# Designing a minibinder against CcmA

The starting design is a 93-residue minibinder that lays one strand alongside a strand of the bacterial cell shape determination protein CcmA, with a helix resting nearby.

Target sequence: MFRKKNELSNEIETIVGPSVALKGNLHSDGNIIVKGVVSGEIKTQGDILVDEGAEIKASVSATNIKIAGTVNGDLVSDGEIEITETGKVIGNINSSALIIRVGAVFIGKSVMELNEDNVNKAKEDQEEKEEQEEEGNIEPEPEIEE

Starting binder: GKWYRLKDLLKKYKSPKELAKLSDEELAQFLRDNNLPVPPIPNMDVLKNMFEQGGPDRMIGRERDEDGEDFFTLRRLRDGKVVNVLKIALPPQ

Modelled complex:
Amino acid sequence: MFRKKNELSNEIETIVGPSVALKGNLHSDGNIIVKGVVSGEIKTQGDILVDEGAEIKASVSATNIKIAGTVNGDLVSDGEIEITETGKVIGNINSSALIIRVGAVFIGKSVMELNEDNVNKAKEDQEEKEEQEEEGNIEPEPEIEE
Amino acid sequence: GKWYRLKDLLKKYKSPKELAKLSDEELAQFLRDNNLPVPPIPNMDVLKNMFEQGGPDRMIGRERDEDGEDFFTLRRLRDGKVVNVLKIALPPQ
Repeated sequence: MFRKKNELSNEIETIVGPSVALKGNLHSDGNIIVKGVVSGEIKTQGDILVDEGAEIKASVSATNIKIAGTVNGDLVSDGEIEITETGKVIGNINSSALIIRVGAVFIGKSVMELNEDNVNKAKEDQEEKEEQEEEGNIEPEPEIEE
Repeated sequence: GKWYRLKDLLKKYKSPKELAKLSDEELAQFLRDNNLPVPPIPNMDVLKNMFEQGGPDRMIGRERDEDGEDFFTLRRLRDGKVVNVLKIALPPQ
């Protein structure tokens, strides 16, 4: 997890510098900082920081992801995704936690990741059962009923 | 302060999925009518996505973290355990 604003832990395995434009797959086991341009795919077991000024047109997969630059693509996190004050994400987000700072831009769908084993089967129905038991499908009207 | 179950705030709406179909202004008014802050985001799609997705109970409220920052917070709970968190920062007061 990030301890300070825009800082990773002591182990940074890969930095894509601000003058670098990479097209392809960036795969790592460690933490990645992107300051330049990446298109294609970024995947790591570690954390990813997309620094201010970085531009990503890629799918991104990591444990925790912090976005201070621009991402056009899908983000998958096993933990937390944070979009900072300068961050912009266009695409879909899948994570257990999503933090949006003042000034951040997110356009797309957020699918909050659940524990696949028991949550999908045992408890996802609580809200759906309530809806299935109601008269017909959705009353798509913004009406006052009281 | 306090945490509320989303279902307890619905009043005239029948389910959280109805909230997902509101315009952004209508959803903002729903929050204000329930004395909740309106998150300072360009559109409410992230909230609507959380309401549209089925599943466990949702708790909604205002949360201050250990650094003193305020958040509009929505949590999905299953068996009393938080399984998902959406936090949207609020401006300093």

Every structure and outcome here comes from calculation, and none has been measured.

In the binder's fourth strand, V85, K87 and A89 form backbone hydrogen bonds along target S96, L98 and I100. From the fourth helix, binder V46 lies against target I100 and F106, and binder M50 against target M112. Binder E69 forms a salt bridge with target R101. All substitutions are in the binder, and each variant is made from, and compared with, the best design so far.

## F71E/L90N

What happens when F71E/L90N makes two hydrophobic side chains polar? Computed binding goes down sharply. Binder F71, in the third strand, originally rests against target R101, while loop residue L90 only grazes target V102. The variant cannot be placed reliably, so its contacts are unknown. Losing the ring beside R101 may matter, but the substitutions cannot be separated, and neither is kept.

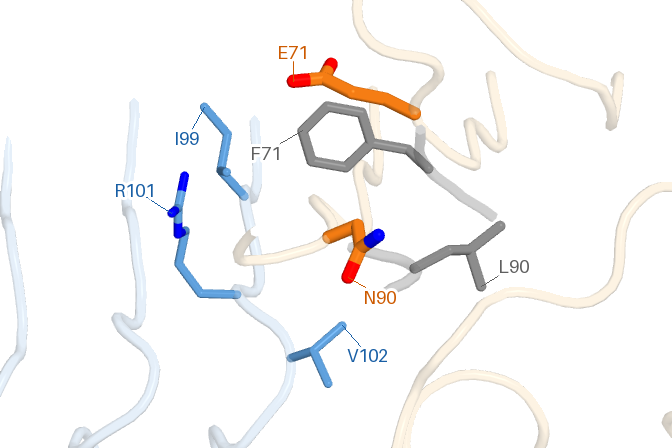
F71E and L90N are shown near target I99, R101 and V102, with old side chains in gray, new ones in orange and target residues in blue. Dashes in these pictures mark polar contacts in a single prediction; the text follows the consensus of the predictions, so the two can differ.

## N43Q/D65N

How does the design respond to N43Q/D65N? The modelled interface improves, and both substitutions are carried forward. In the fourth helix, N43 has no stable partner, whereas the longer Q43 reaches target I100 and hydrogen-bonds to the backbone of target A104. Position 65, in the second strand, makes no lasting contact either way. The binder resettles, giving up contacts that include F71 with target R101. Glutamine's reach is a plausible cause of the gain, though it is not tested alone.

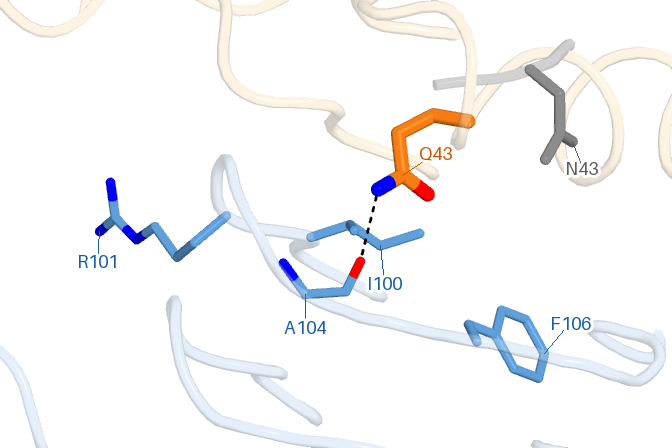
N43Q is shown with target I100, R101, A104 and F106.

## K14R/Q43A

What does the calculation make of K14R/Q43A? It strongly disfavors the pair, which is dropped. Alanine at 43 loses the contacts with target I100 and A104, and binder V85 slips off target A97. Loop position 14 has no consistent partner as lysine or arginine. This supports a role for Q43, although K14R could contribute.

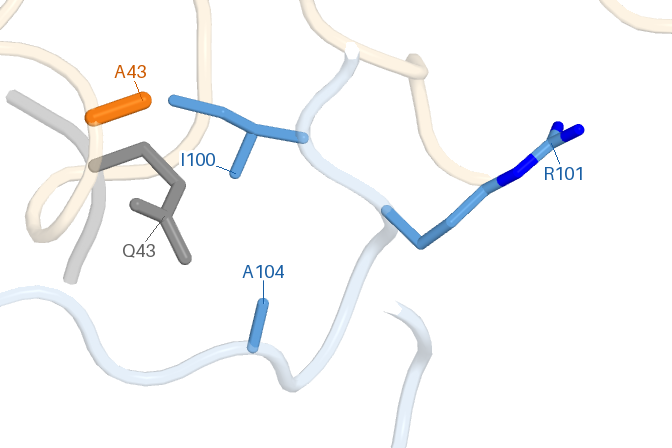
Q43A appears beside target I100, R101 and A104.

## V85T/A89K

What follows from V85T/A89K in the fourth strand? The variant is much less likely to bind, by the model, and is set aside. Both positions retain their backbone hydrogen bonds. Threonine resembles valine in shape but carries a hydroxyl, and it loses the contact with target A97. K89 adds a contact with target V102 while putting positive charge near target R101. Either lost hydrophobic contact or charge repulsion could be responsible.

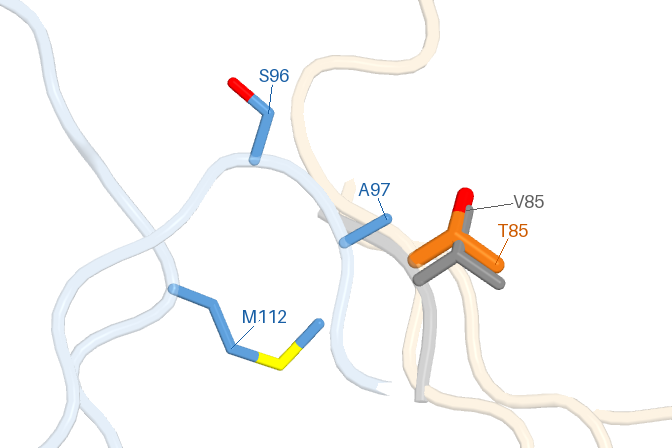
V85T is drawn with target S96, A97 and M112.

## E69A/I88T

How does E69A/I88T fare? It is predicted to be very harmful and is not kept. Alanine at 69, in the third strand, cannot form the salt bridge with target R101. Binder D67 picks up that partner as the binder moves, but Q43 loses its hydrogen bond to target A104. Position 88 only brushes target I100 before and after. The replacement bridge may be a poor substitute, or threonine may suit the fourth strand less well.

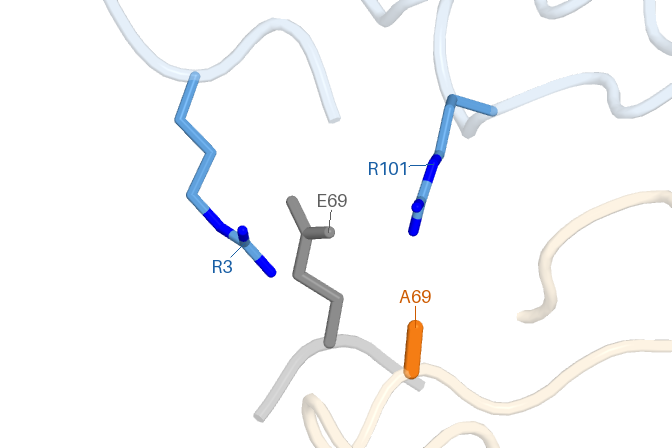
E69A is shown with target R3 and R101.

## D8N/N84K

Where does D8N/N84K take the design? The modelled interface deteriorates severely, and the pair is discarded. D8, in the first helix, has no regular target contact. N84, in the fourth strand, hydrogen-bonds to the backbone of target S95 and lies against target M112. A long, charged lysine may fit badly there, but the variant has no trustworthy placement in which to check.

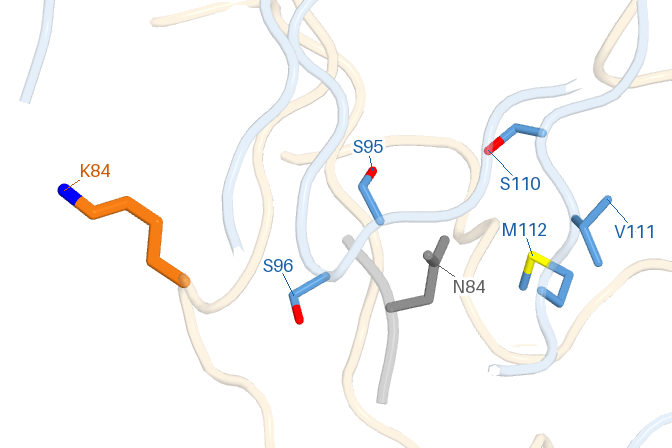
N84K, with the variant overlaid on the earlier design's pose, is shown near target S95, S96, S110, V111 and M112.

## R76Q/V83H

What is the effect of R76Q/V83H? The pair is predicted to be harmless but brings no gain, so it is not adopted. In the third strand, Q76 touches target M112 as arginine does, suggesting that this contact needs no charge. In the fourth, H83 keeps valine's faint contact with target S96 and skims target E113.

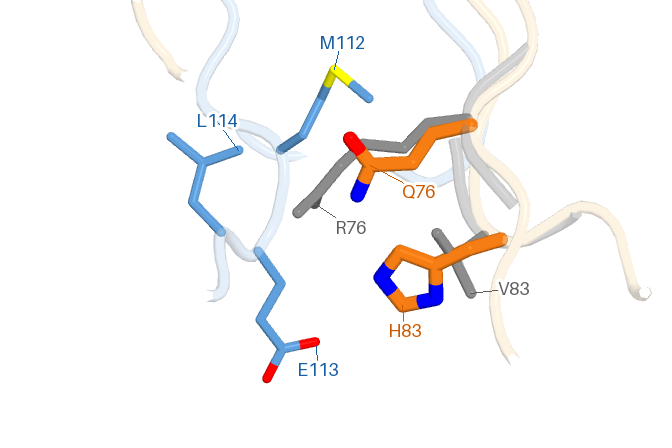
R76Q and V83H are shown by target M112, E113 and L114, with the old binder overlaid on the new pose.

## K87R

Does exchanging one positive side chain for another, K87R, matter? Computed binding goes up, and R87 joins the best design so far. Like lysine, it lies against target I99 and makes the fourth strand's backbone hydrogen bonds to target L98 and I100. The binder shifts, but unchanged partners leave the gain unexplained. Arginine's broad, flat end may offer a better surface for packing.

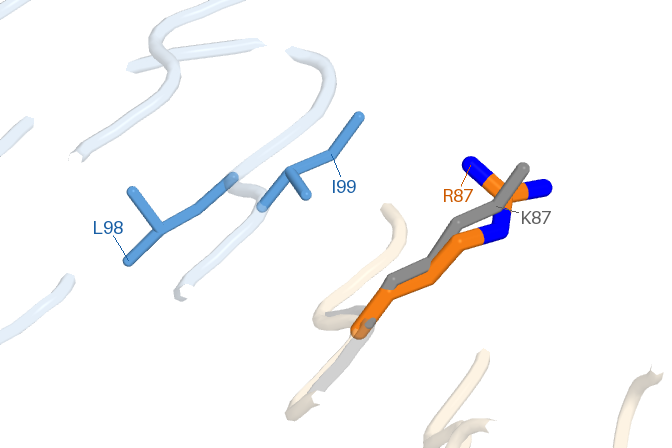
K87R is drawn beside target L98 and I99.

## N49Y/G55Y

What comes of adding two tyrosines with N49Y/G55Y? The calculation favors this variant, and both are carried forward. In the fourth helix, Y49 preserves the hydrogen bond to the backbone of target G108 and trades contact with target K109 for packing against G108 and V111. Loop residue Y55 just reaches target K121.

The neighbors rearrange too. Binder M50 gains target V111, while binder Q53 moves its hydrogen bond from the backbone of target S110 to that of V111 and meets E113. Binder R76 leaves target M112, and binder N84 releases target S95. Tyrosine seems suited to position 49 because it combines a hydrogen-bonding group with a broad ring.

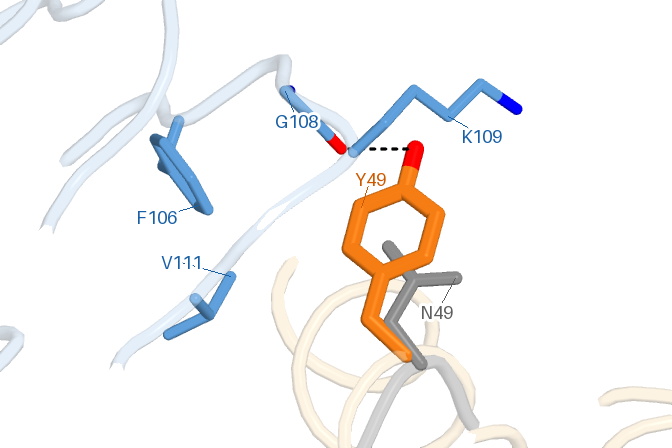
N49Y is shown with target F106, G108, K109 and V111, the old binder overlaid on the new pose.

## G54A/P56V

How does the loop after the fourth helix take G54A/P56V? Computed binding is essentially unchanged, and the pair is not kept. A54, like glycine, finds no stable partner, and V56 adds only a light touch on target L114. Elsewhere, binder Y49 exchanges target G108 for S110, and binder V46 gains target V111 as M50 loses it. These trades appear to balance.

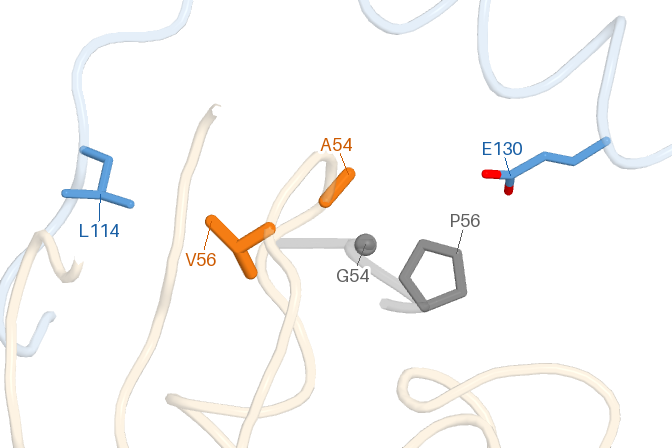
G54A and P56V appear with target L114 and E130.

## P56V/K81E

What about P56V/K81E? This combination is heavily disfavored by the calculation and is dropped. Neither loop position 56 nor fourth-strand position 81 holds a target contact before or after. The binder moves, with Q53 losing target V111 and E113 and N84 losing target S96, although R78 gains a hydrogen bond to target N118. Since P56V is tolerated alongside G54A, suspicion falls on the charge reversal, but the contacts offer no direct explanation.

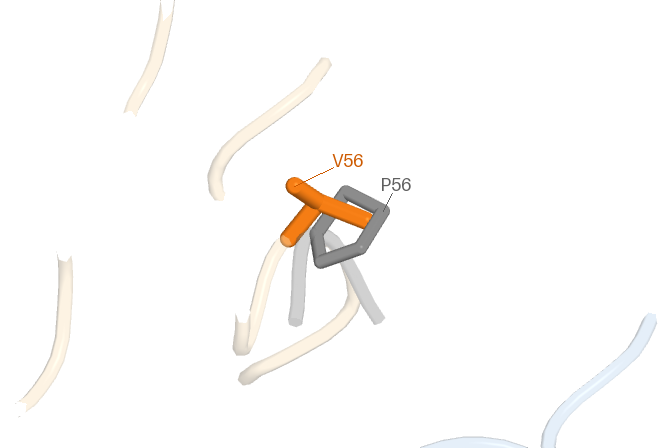
P56V is shown with the old binder overlaid on the new pose and no target residue near enough to draw.

## Y49N/M50Y

What if Y49N/M50Y moves the tyrosine one place along the helix? The modelled interface deteriorates, so neither substitution stays. N49 still hydrogen-bonds to target G108, and Y50 still meets target M112, but both positions lose target V111. Binder Q53 returns to target S110. A ring at 50 apparently cannot stand in for one at 49.

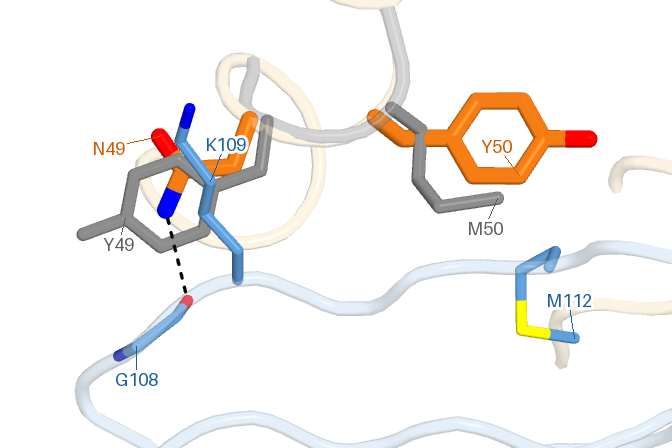
Y49N and M50Y are drawn with target G108, K109 and M112, the old binder overlaid on the new pose.

## Y49N/G54A

How does Y49N/G54A compare? It is less likely to bind, by the model, and is left behind. N49 rests against target K109, without tyrosine's contacts to G108 and V111, while A54 only skirts target E124 and E128. Binder Y55 gains target M112, but M50 and Q53 slide from target V111 to S110. The helix again loses its hold on V111.

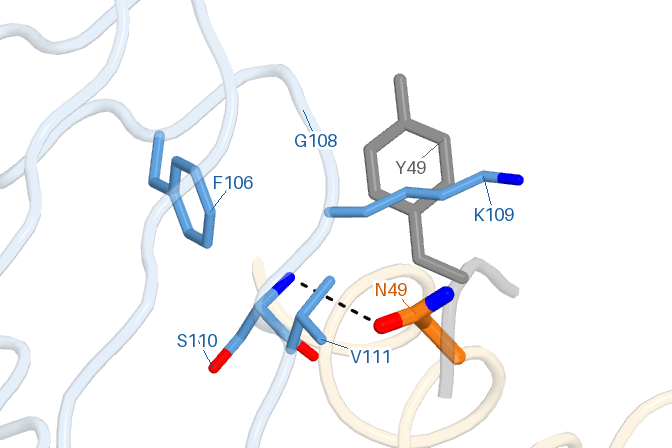
Y49N is shown among target F106, G108, K109, S110 and V111.

## Y49N

What does Y49N do by itself? Computed binding goes down, and Y49 stays. Asparagine retains the hydrogen bond to target G108 but lacks the ring's packing, and binder M50 and Q53 again leave target V111 for S110. This isolates the value of Y49 in the prediction. Its ring probably seats the helix against V111, which the hydrogen bond alone does not achieve.

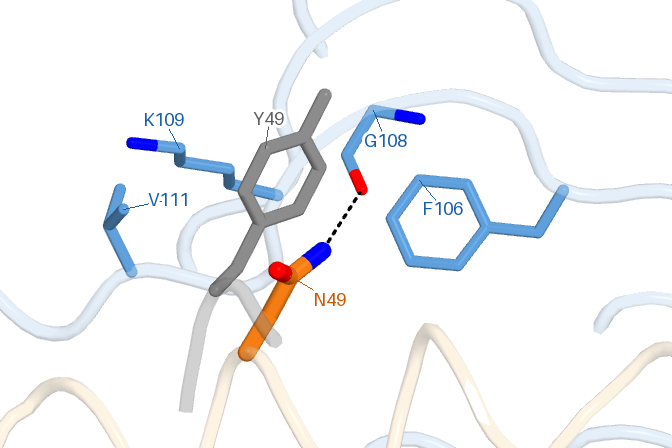
Y49N appears with target F106, G108, K109 and V111.

## R87L/L90F

What results from the hydrophobic substitutions R87L/L90F? The variant is predicted to be very harmful and is rejected. In the best design so far, R87 reaches target F2 as well as I99. Leucine keeps I99 and the backbone hydrogen bonds but loses F2, while F90 contacts target V102 as lightly as leucine does. Lost reach at 87 is a reasonable explanation, though L90F may share the cost.

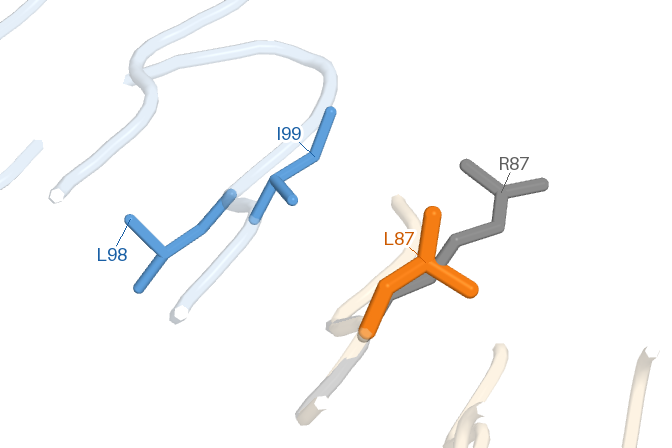
R87L is drawn beside target L98 and I99, with the old binder overlaid on the new pose.

## N84L

How does N84L, a swap between side chains of similar size, turn out? Computed binding falls steeply, so asparagine is retained. N84 now sits against target S96 and M112 and hydrogen-bonds to the M112 backbone. Leucine touches target S96 and V111 but has no polar side-chain group for that bond. Binder M50 also loses target M112, and a new salt bridge from binder R78 to target E113 does not compensate. Together with the lysine variant, this suggests a need for a compact, polar residue.

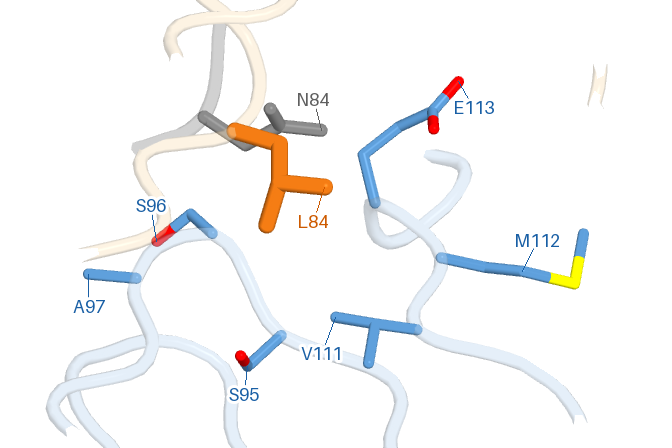
N84L is shown with target S95, S96, A97, V111, M112 and E113.

## M50Y

What does M50Y do with Y49 still in place? The modelled interface deteriorates greatly, and M50 stays. Methionine lies against target V111 and M112, whereas tyrosine contacts and hydrogen-bonds to target S110. Binder Y49 loses its bond to target G108, and both Y49 and Q53 lose V111. A rigid ring probably fits this spot less well than flexible methionine. The milder penalty for Y49N/M50Y hints that adjacent tyrosines crowd each other.

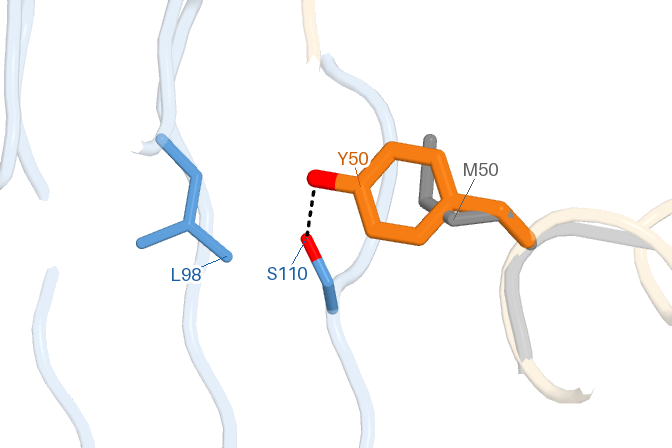
M50Y appears with target L98 and S110, the old binder overlaid on the new pose.

## The final design and what CcmA wants

The best design overall carries N43Q/N49Y/G55Y/D65N/K87R. The calculation favors it strongly over the start and models its interface with confidence.

Final binder: GKWYRLKDLLKKYKSPKELAKLSDEELAQFLRDNNLPVPPIPQMDVLKYMFEQGYPDRMIGRERNEDGEDFFTLRRLRDGKVVNVLRIALPPQ

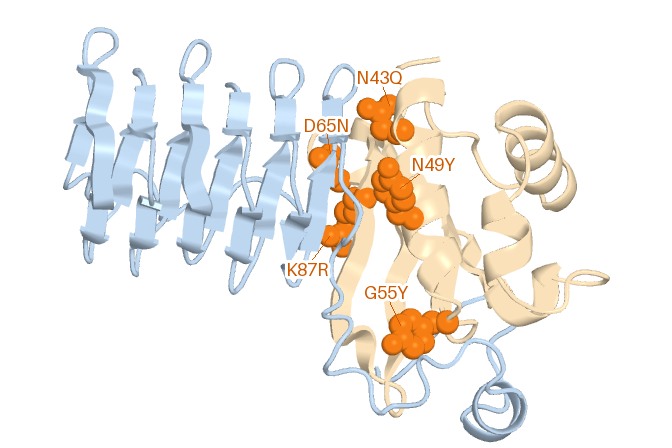
The whole final complex shows the target in pale blue, the binder in pale orange and side chains that differ from the start as orange spheres.

The predictions favor a binder strand that pairs through V85, R87 and A89 with the backbone of target S96, L98 and I100. That pairing survives in several disfavored variants, so side chains matter too. Arginine is preferred to lysine at 87, where it lies over target I99 and F2. Compact, polar N84 bonds to the target's M112 backbone, and hydrophobic V85 and L86 cover target A97, L98 and I100.

On the binder helix, the predictions favor an aromatic Y49 against target G108 and V111 and a flexible, hydrophobic M50 against V111 and M112. V46 covers target I100 and F106, while the long amides Q43 and Q53 reach the backbone of target A104 and V111. Binder E69 and F71 give target R101 an acidic and an aromatic partner, and binder E66 forms a salt bridge with target R3. Support for Q43, E69, F71 and V85 comes from paired substitutions and is less certain, and the separate contributions of Y55 and N65 are unknown.

The clearest choices to avoid, by the model, are asparagine at 49, tyrosine at 50 and leucine at 84. Shortening Q43 or R87, removing the charge at 69 or adding a positive one near target R101 also calls for caution.